# Nanobody mutations against a rotifer I-set domain

The target was an immunoglobulin I-set domain-containing protein from the rotifer Rotaria magnacalcarata, possibly just one domain of it. The site comprised neighbouring strands and adjoining loops, with exposed aromatic rings among polar and charged side chains.

Target sequence: MASDEDRIPKFVNIDEQYGSNRADSILFGFEQELKSVTVREGDSARLEAKIRLLSTSSNIQIDRSLLHVEWRLNDTHITSDHNPRYRFNSISEENLYWMDIRLCEQQDEGVYTIYISYDHDRFHDESSAYLFVDSELKKN

Starting nanobody: QVQLVETGGGLVQPGGSLRLSCTASGFDFSINYMTWYRQAPGKQRELVAVISADGSRTNYTDSVRGRFTISRDNTKNMVYLQMNSLKPEDTAVYYCNVITKNSWGQGTQVTVSS

A model of the two together, with the target as the first chain:
Amino acid sequence: MASDEDRIPKFVNIDEQYGSNRADSILFGFEQELKSVTVREGDSARLEAKIRLLSTSSNIQIDRSLLHVEWRLNDTHITSDHNPRYRFNSISEENLYWMDIRLCEQQDEGVYTIYISYDHDRFHDESSAYLFVDSELKKN
Amino acid sequence: QVQLVETGGGLVQPGGSLRLSCTASGFDFSINYMTWYRQAPGKQRELVAVISADGSRTNYTDSVRGRFTISRDNTKNMVYLQMNSLKPEDTAVYYCNVITKNSWGQGTQVTVSS
């Protein structure tokens, strides 16, 4: 648990969107946040999160095509095109998302963030962790 | 609920030193990485230093490397930032945190001015 706020799902007040209609109807956030890790140079690292995306109303169904997930290193969006050692994976039905950093190098050290949004950013959240990469020169 | 209380800020001349302290509660401190962030007027919060749970690993933003030292005492649930050779550019409100952008204390003001 890396956050001083155990993540609770965030609600959007539907009344603000649709006049006097009521009540938060989507639970959105992190069930499992990223955790900081230390790896040795040359090893692989994994950063994993589990999201919560549920309807609390029988009138609203979750449309997963409206869910977007973005990974960042030091606030810069990262993809496998930027670095072939990154792998981005998911099991969408289990709300599980992770990235692997293969053959970690010193420049991989930093703050990694998973940013999530649903329904055109009406709901959004993020989780961050630090990756330490120990020098290869100090390896046993 | 997590509580983070920063102390030790103040007014100091360039080249001076300050030691910041952070008392942490409401979570298992000893298994969590801890950070110091700072926010200068008109700027975004930036990471200053990070320390692993057992204290064996630290890192710093480049502008403070060699001048600042992060440390922790897991028996007291405290994290510290020793700041030496202070510069006017270090003027900011300093915050400790459990490497996240979502929960913040009041912070402690550091002002470096001649």

Numbering runs sequentially along each chain, without an antibody scheme. Every structure and binding effect here was computed, so however believable, none is a measurement.

Initially, nanobody Tyr33 in CDR1 lay against target Ser36, Val37 and Phe132 and hydrogen-bonded to Thr38. Framework Leu47 and CDR2 Val50 covered target Tyr130, with Val50 also reaching Phe132. In CDR2, Arg57 formed salt bridges with target Glu109 and Asp134, while Asn59 hydrogen-bonded to Glu109 and Tyr130. In CDR3, Ile99 rested on target Ala129 and Tyr130.

Each variant was built on and compared with the template, the best design up to then. Mutations were kept only if the variant became the template.

## 1. Positions 99 and 103

Valine in place of Ile99 and tyrosine in place of Ser103, both in CDR3, left predicted affinity about level. The smaller valine still reached target Ala129 and Tyr130, and neither side chain at 103 made a lasting contact. Nanobody Arg57 stopped packing against target Asp134, at no evident cost.

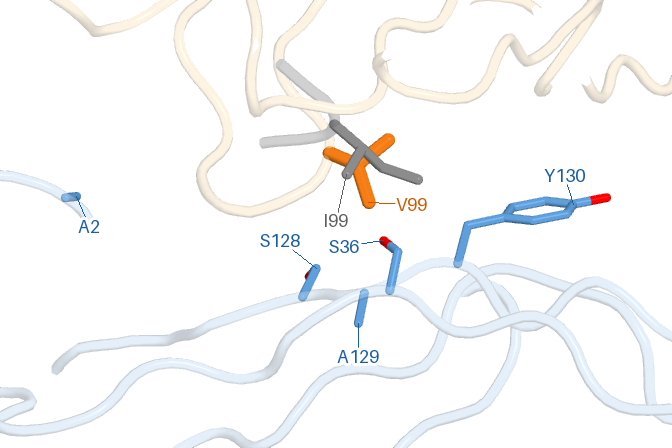
Valine in place of Ile99 near target Ala129 and Tyr130, with the old side chain gray, the new one orange and target residues blue. The close-ups each come from a single predicted structure, whose polar contacts are dashed; a bond that most other predictions lack is treated as absent in the text.

## 2. Positions 99 and 100

Leucine in place of Ile99, with serine in place of Thr100, gave a large predicted gain. The nanobody shifted, and Leu99 added target Val111 and Ser128 to its packing. The main chains of Leu99 and Ser100 hydrogen-bonded to that of target Ser128, and Ser100's also bonded to Ser127; threonine had made no stable contact. Nanobody Asn102 settled against target Glu126.

Both old residues branch at the beta carbon, so removing those branches may have let CDR3 approach the strand. Their shares of the gain could not be separated. This became the template.

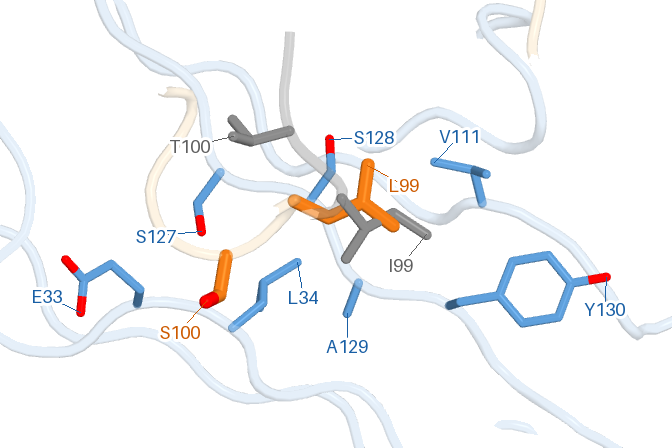
Leucine in place of Ile99 and serine in place of Thr100 near target Val111 and Ser127 to Tyr130, with the old binder laid onto the new pose.

## 3. Positions 101 and 102

With tryptophan in place of Lys101 and glutamine in place of Asn102 in CDR3, predicted affinity was lower. Lysine had formed a salt bridge with target Glu33, which the neutral tryptophan only grazed. Gln102 left target Glu126 and brushed the target's N-terminus. The pose moved and Ser100 lost its strand hydrogen bonds, which new contacts from nanobody Arg57 and Trp104 apparently could not offset.

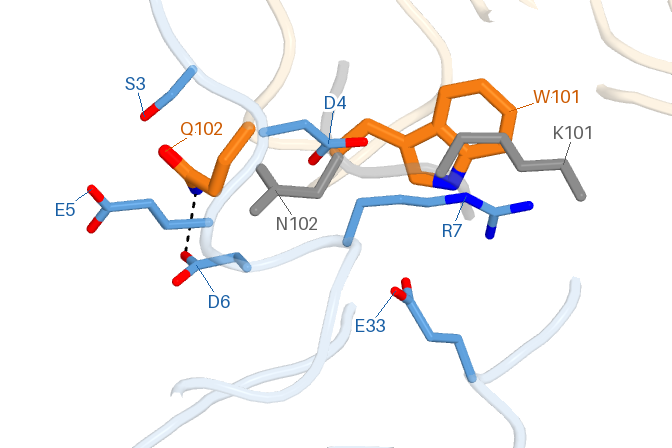
Tryptophan in place of Lys101 and glutamine in place of Asn102 near target Ser3 to Arg7 and Glu33, with the old binder laid onto the new pose.

## 4. Positions 99 and 101

Proline in place of Leu99 and isoleucine in place of Lys101 were predicted to diminish binding greatly. Proline kept the backbone bond to target Ser128 but no longer covered Val111, Ala129 or Tyr130. Isoleucine touched target Glu33 without any charge to pair with it. Nanobody Tyr33 also slid from target Phe132 toward Ser128 and Ala129.

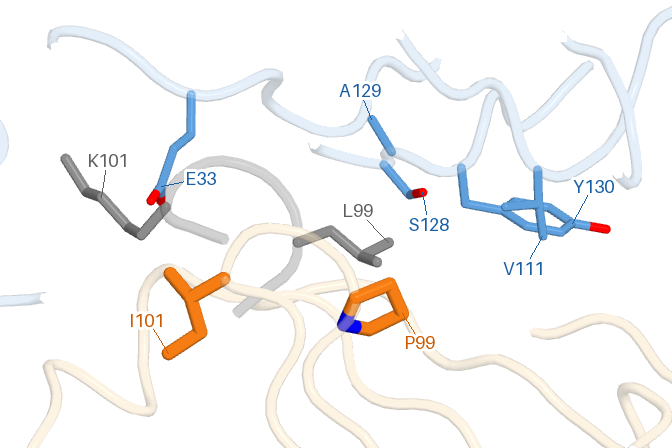
Proline in place of Leu99 and isoleucine in place of Lys101 near target Glu33, Val111 and Ser128 to Tyr130.

## 5. Positions 59 and 99

Valine in place of Asn59, alongside phenylalanine in place of Leu99, came out far behind in the prediction. No reliable complex emerged, leaving the cause uncertain. Valine's side chain cannot reproduce asparagine's hydrogen bonds to target Glu109 and Tyr130, and phenylalanine may have been too bulky for leucine's space.

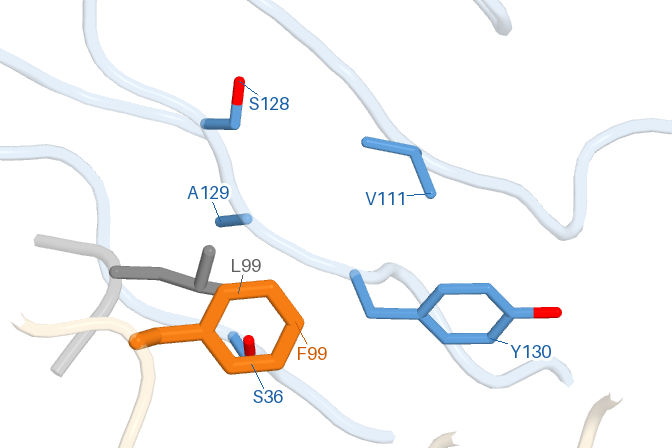
Phenylalanine in place of Leu99 near target Val111 and Ser128 to Tyr130.

## 6. Positions 100 and 102

Predicted affinity hardly changed with glutamate in place of Ser100 and glycine in place of Asn102. In a shifted pose, residue 100 exchanged its bonds to target Ser127 and Ser128 for packing against Leu34 and Lys35 and hydrogen bonds to Ser36. Glycine gave up the contact with target Glu126. The new anchorage seemed roughly to repay these losses, but the template stood.

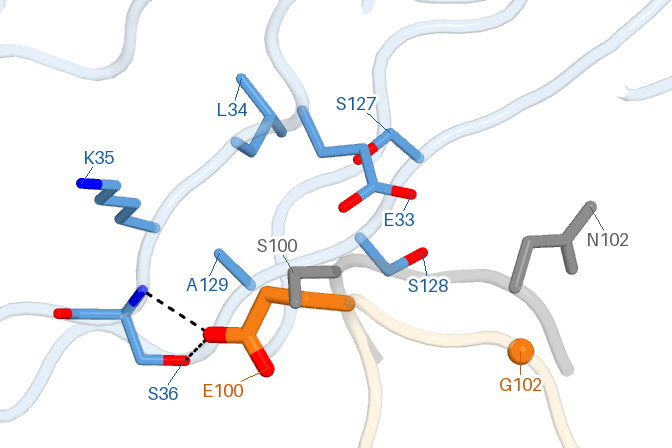
Glutamate in place of Ser100 and glycine in place of Asn102 near target Leu34 to Ser36, Ser127 and Ser128.

## 7. Positions 57 and 99

Lysine in place of Arg57 and isoleucine in place of Leu99 produced a predicted loss. Lysine preserved arginine's packing and its salt bridge with target Asp134, so suspicion fell on isoleucine, which lost its hold on target Ser128. As the nanobody moved, Ser100 lost its strand hydrogen bonds and Asn102 left target Glu126.

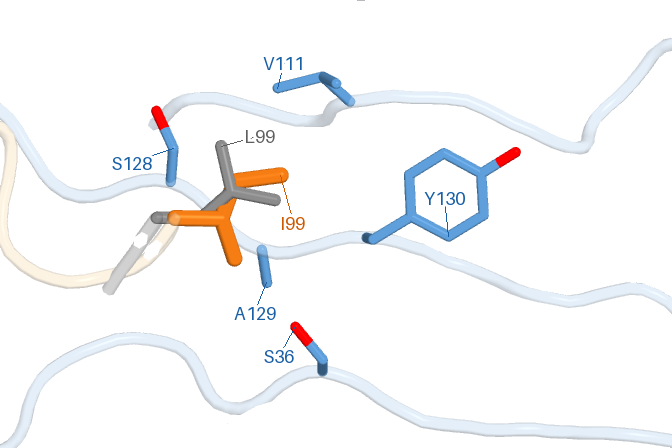
Isoleucine in place of Leu99 near target Val111 and Ser128 to Tyr130, with the old binder laid onto the new pose.

## 8. Positions 50 and 57

Predicted affinity decreased sharply with tryptophan in place of Val50 and methionine in place of Arg57. The model could not place the nanobody with confidence. Tryptophan may have crowded target Tyr130 and Phe132, where valine had fitted, and uncharged methionine could not form a salt bridge with Asp134.

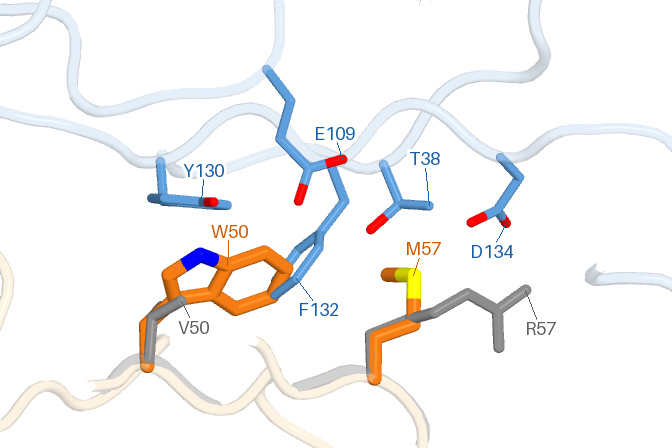
Tryptophan in place of Val50 and methionine in place of Arg57 near target Tyr130, Phe132 and Asp134, with the variant laid onto the earlier pose.

## 9. Positions 52 and 101

Leucine in place of Ser52 in CDR2, plus glutamine in place of Lys101, brought a large predicted loss. There was no trustworthy pose to interpret. Serine had only skimmed target Phe132, perhaps without room for leucine, while glutamine removed the charge that had paired with target Glu33.

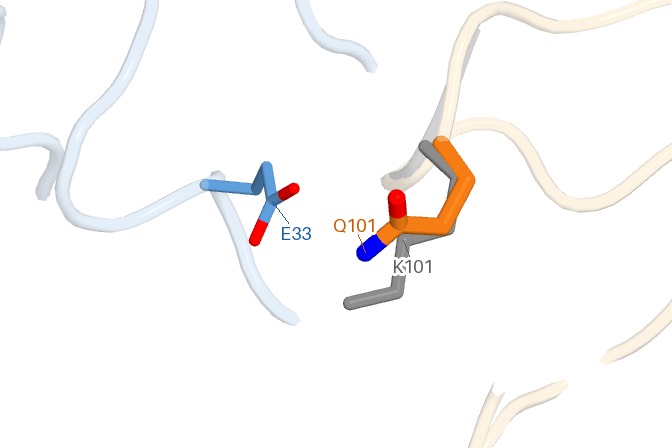
Glutamine in place of Lys101 near target Glu33, with the variant laid onto the earlier pose.

## 10. Positions 100 and 102

The variant with arginine in place of Ser100 and threonine in place of Asn102 came out behind in the prediction. The pose changed, and Arg100 took over the salt bridge to target Glu33 from nanobody Lys101. That exchange probably added little, while serine's strand bonds and asparagine's contact with target Glu126 disappeared.

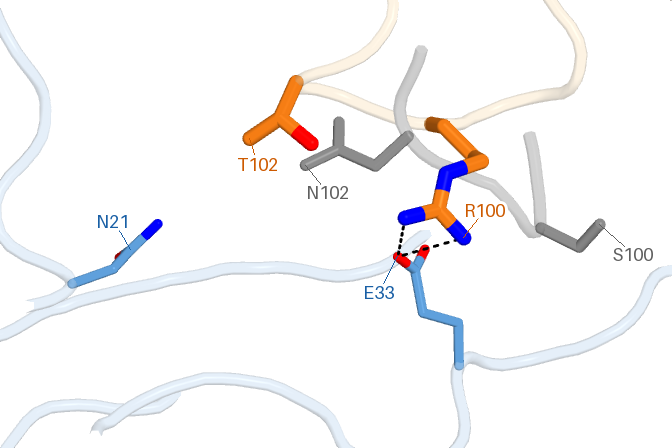
Arginine in place of Ser100 and threonine in place of Asn102 near target Asn21 and Glu33, with the old binder laid onto the new pose.

## 11. Positions 50 and 58

For isoleucine in place of Val50 and phenylalanine in place of Thr58, both in CDR2, predicted affinity was much lower. Local contacts did not explain this: isoleucine still covered target Tyr130 and Phe132, and residue 58 stayed marginal. The added bulk may have tilted the nanobody, since Ser100 and Asn102 lost their contacts with the target strand.

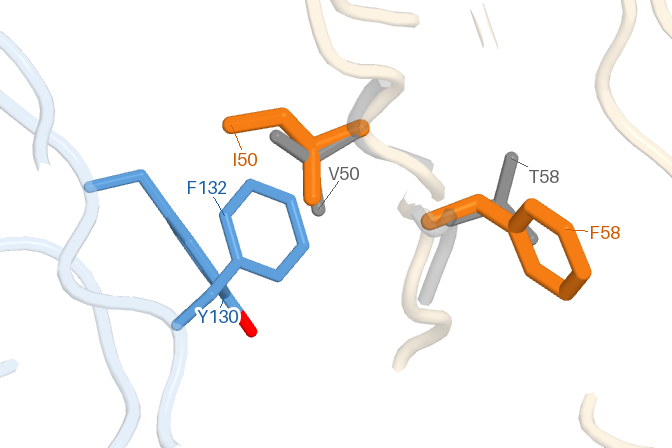
Isoleucine in place of Val50 and phenylalanine in place of Thr58 near target Tyr130 and Phe132.

## 12. Positions 31 and 53

Aspartate in place of Ile31 in CDR1 and aspartate in place of Ala53 in CDR2 were predicted to boost binding. Neither original residue had engaged the target steadily. After a shift in pose, Asp31 formed a salt bridge with target Lys35 and hydrogen-bonded to it through its own backbone. Asp53 found no partner, making the new charge pair the likelier explanation. Both mutations entered the template.

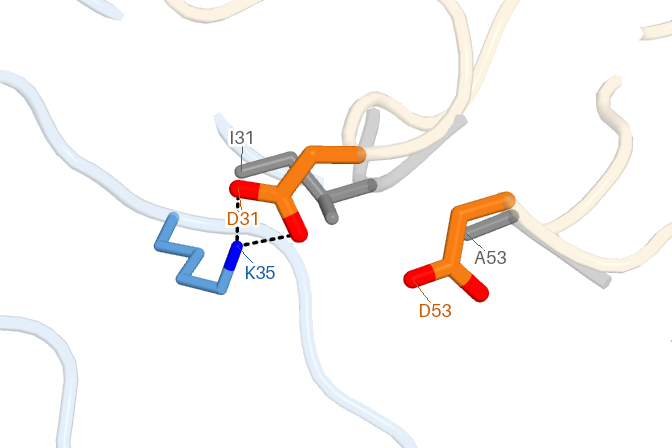
Aspartate in place of Ile31 and aspartate in place of Ala53, with target Lys35.

## 13. Positions 33 and 99

A steep predicted loss followed from proline in place of Tyr33 and glutamine in place of Leu99. Proline lost tyrosine's hydrogen bonds to target Thr38 and its packing on Val37. Polar glutamine retained the backbone bond to target Ser128 but none of leucine's packing. The nanobody shifted, also breaking Asp31's salt bridge and Leu47's contact with target Tyr130.

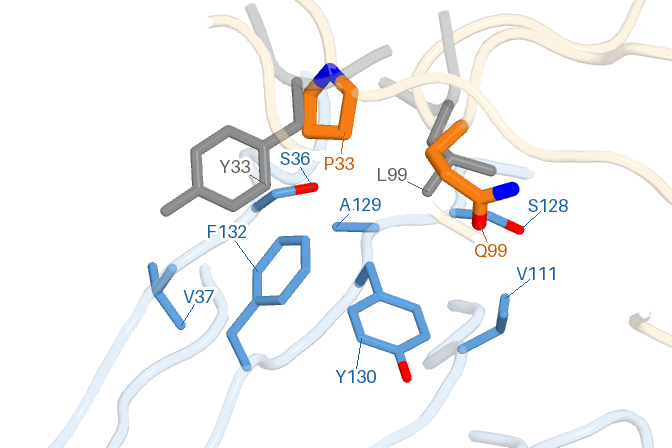
Proline in place of Tyr33 and glutamine in place of Leu99 near target Ser36, Val37, Ser128 to Tyr130 and Phe132.

## 14. Positions 32 and 57

Predicted affinity increased with glutamate in place of Asn32 in CDR1 and lysine in place of Arg57. Lysine kept the salt bridge to target Asp134 and the contact with Phe132, while its packing moved from Asp134 to Thr38. Residue 32 had no persistent partner before or after, and nanobody Lys101 lost some packing against target Glu33.

These small changes did not clearly explain the gain, though they reinforced the suspicion that isoleucine had been the trouble in variant 7. Both mutations were carried into the template.

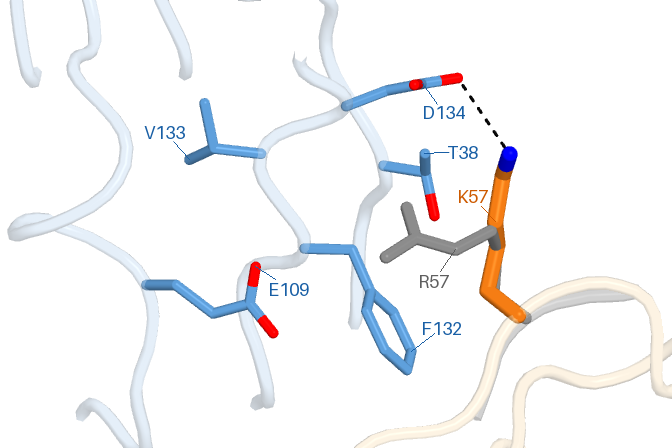
Lysine in place of Arg57 near target Thr38, Phe132 and Asp134.

## 15. Positions 59 and 99

Aspartate in place of Asn59, combined with isoleucine in place of Leu99, made predicted affinity far lower. Aspartate still bonded to target Tyr130, but put a negative charge beside Glu109, probably turning a hydrogen bond into repulsion. Isoleucine touched the same residues as leucine without the backbone bond to target Ser128. In the altered pose, Ser100 and Asn102 also lost contacts.

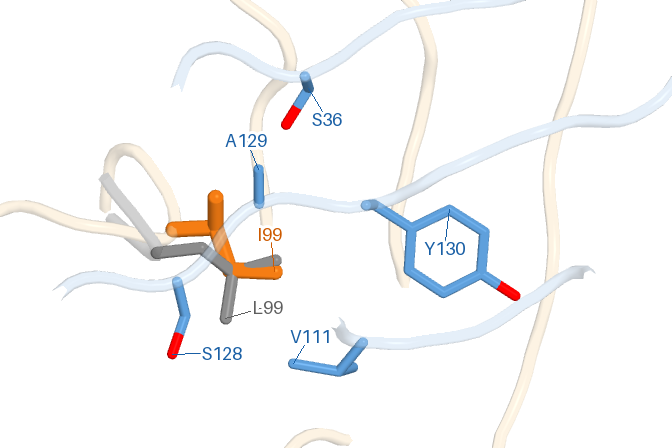
Isoleucine in place of Leu99 near target Val111 and Ser128 to Tyr130.

## 16. Positions 99 and 100

Histidine in place of Leu99 and valine in place of Ser100 fell well behind in the prediction. The nanobody moved, histidine touched only target Ser128, and valine made no consistent contact. Both positions lost their backbone bonds, suggesting that a polar ring followed by a beta-branched residue fitted poorly along this strand.

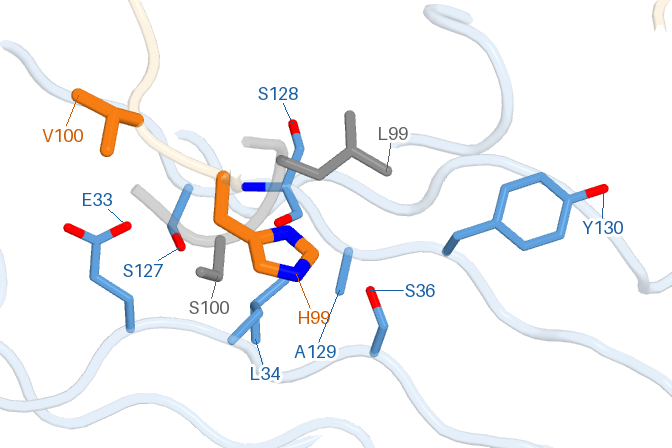
Histidine in place of Leu99 and valine in place of Ser100 near target Ser127 to Tyr130.

## 17. Positions 99 and 100

With isoleucine in place of Leu99 and alanine in place of Ser100, the predicted loss was large. Isoleucine lost target Tyr130 and the backbone bond to Ser128 as the pose shifted. Alanine made only glancing contacts, and nanobody Asn102 left target Glu126. A small residue at 100 was apparently not enough to hold CDR3 against the strand.

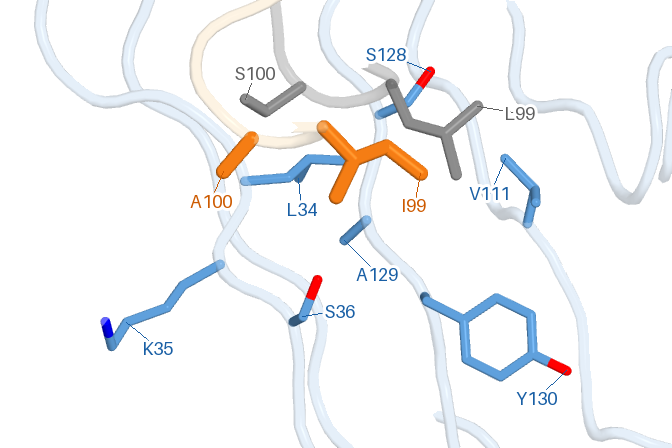
Isoleucine in place of Leu99 and alanine in place of Ser100 near target Leu34 to Ser36, Val111 and Ser128 to Tyr130.

## 18. Positions 31 and 99

Isoleucine in place of Asp31 and isoleucine in place of Leu99, both reversions, were predicted to diminish binding substantially. Residue 31 lost its salt bridge and hydrogen bond to target Lys35. Ile99 packed much as leucine had, but neither it nor Ser100 bonded to the backbone of target Ser128. The recurring loss of strand bonding with isoleucine suggested that side-chain shape mattered beyond hydrophobicity.

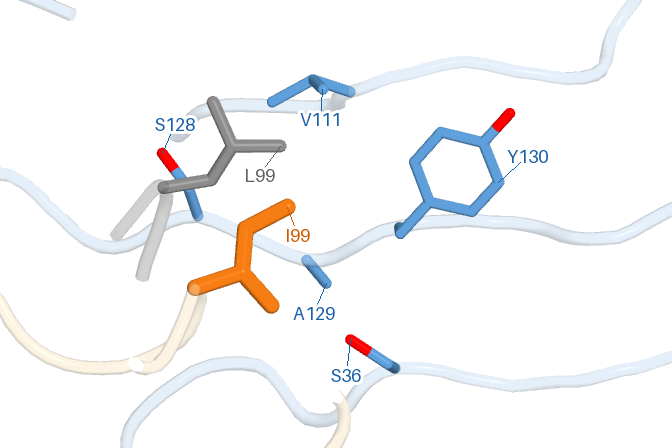
Isoleucine in place of Leu99 near target Val111 and Ser128 to Tyr130.

## The resulting design

Variant 14 was the best overall, with a confidently modelled interface and much higher predicted affinity than the start. It carried Asp31, Glu32, Asp53, Lys57, Leu99 and Ser100.

Final nanobody: QVQLVETGGGLVQPGGSLRLSCTASGFDFSDEYMTWYRQAPGKQRELVAVISDDGSKTNYTDSVRGRFTISRDNTKNMVYLQMNSLKPEDTAVYYCNVLSKNSWGQGTQVTVSS

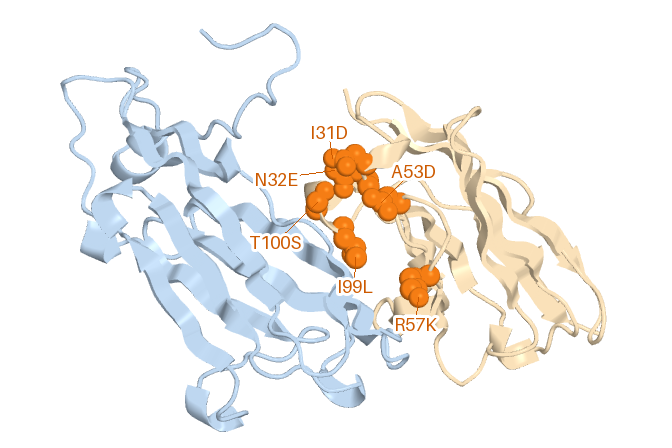
The whole final complex, with the target pale blue, the nanobody pale orange and side chains differing from the start as orange spheres.

## What this target wants from a binder

The predictions favored CDR3 lying along the target strand from Glu126 to Tyr130. Nanobody Leu99 combined hydrophobic packing with backbone bonding to target Ser128, and every variant replacing it fared worse, although each carried another mutation. Serine at 100 extended the bonding; glutamate, tested with Gly102, offered a comparable alternative directed at target Ser36.

Over target Tyr130 and Phe132, the favored arrangement retained nanobody Leu47, a compact Val50, and Tyr33 bonding to target Thr38. Position 59 suited a neutral hydrogen-bonding amide beside target Glu109. Around the rim, the models preferred complementary charges: nanobody Asp31 for target Lys35, Lys57 for Asp134, and Lys101 for Glu33. Any contribution from nanobody Glu32 or Asp53 remained unexplained.

Since mutations always came in pairs, the cautions are inferences. The predictions argued against beta-branched, aromatic, polar or proline residues at nanobody position 99, extra bulk around 50, 52 and 58, proline at 33, a negative charge at 59, and removing the charges at the rim.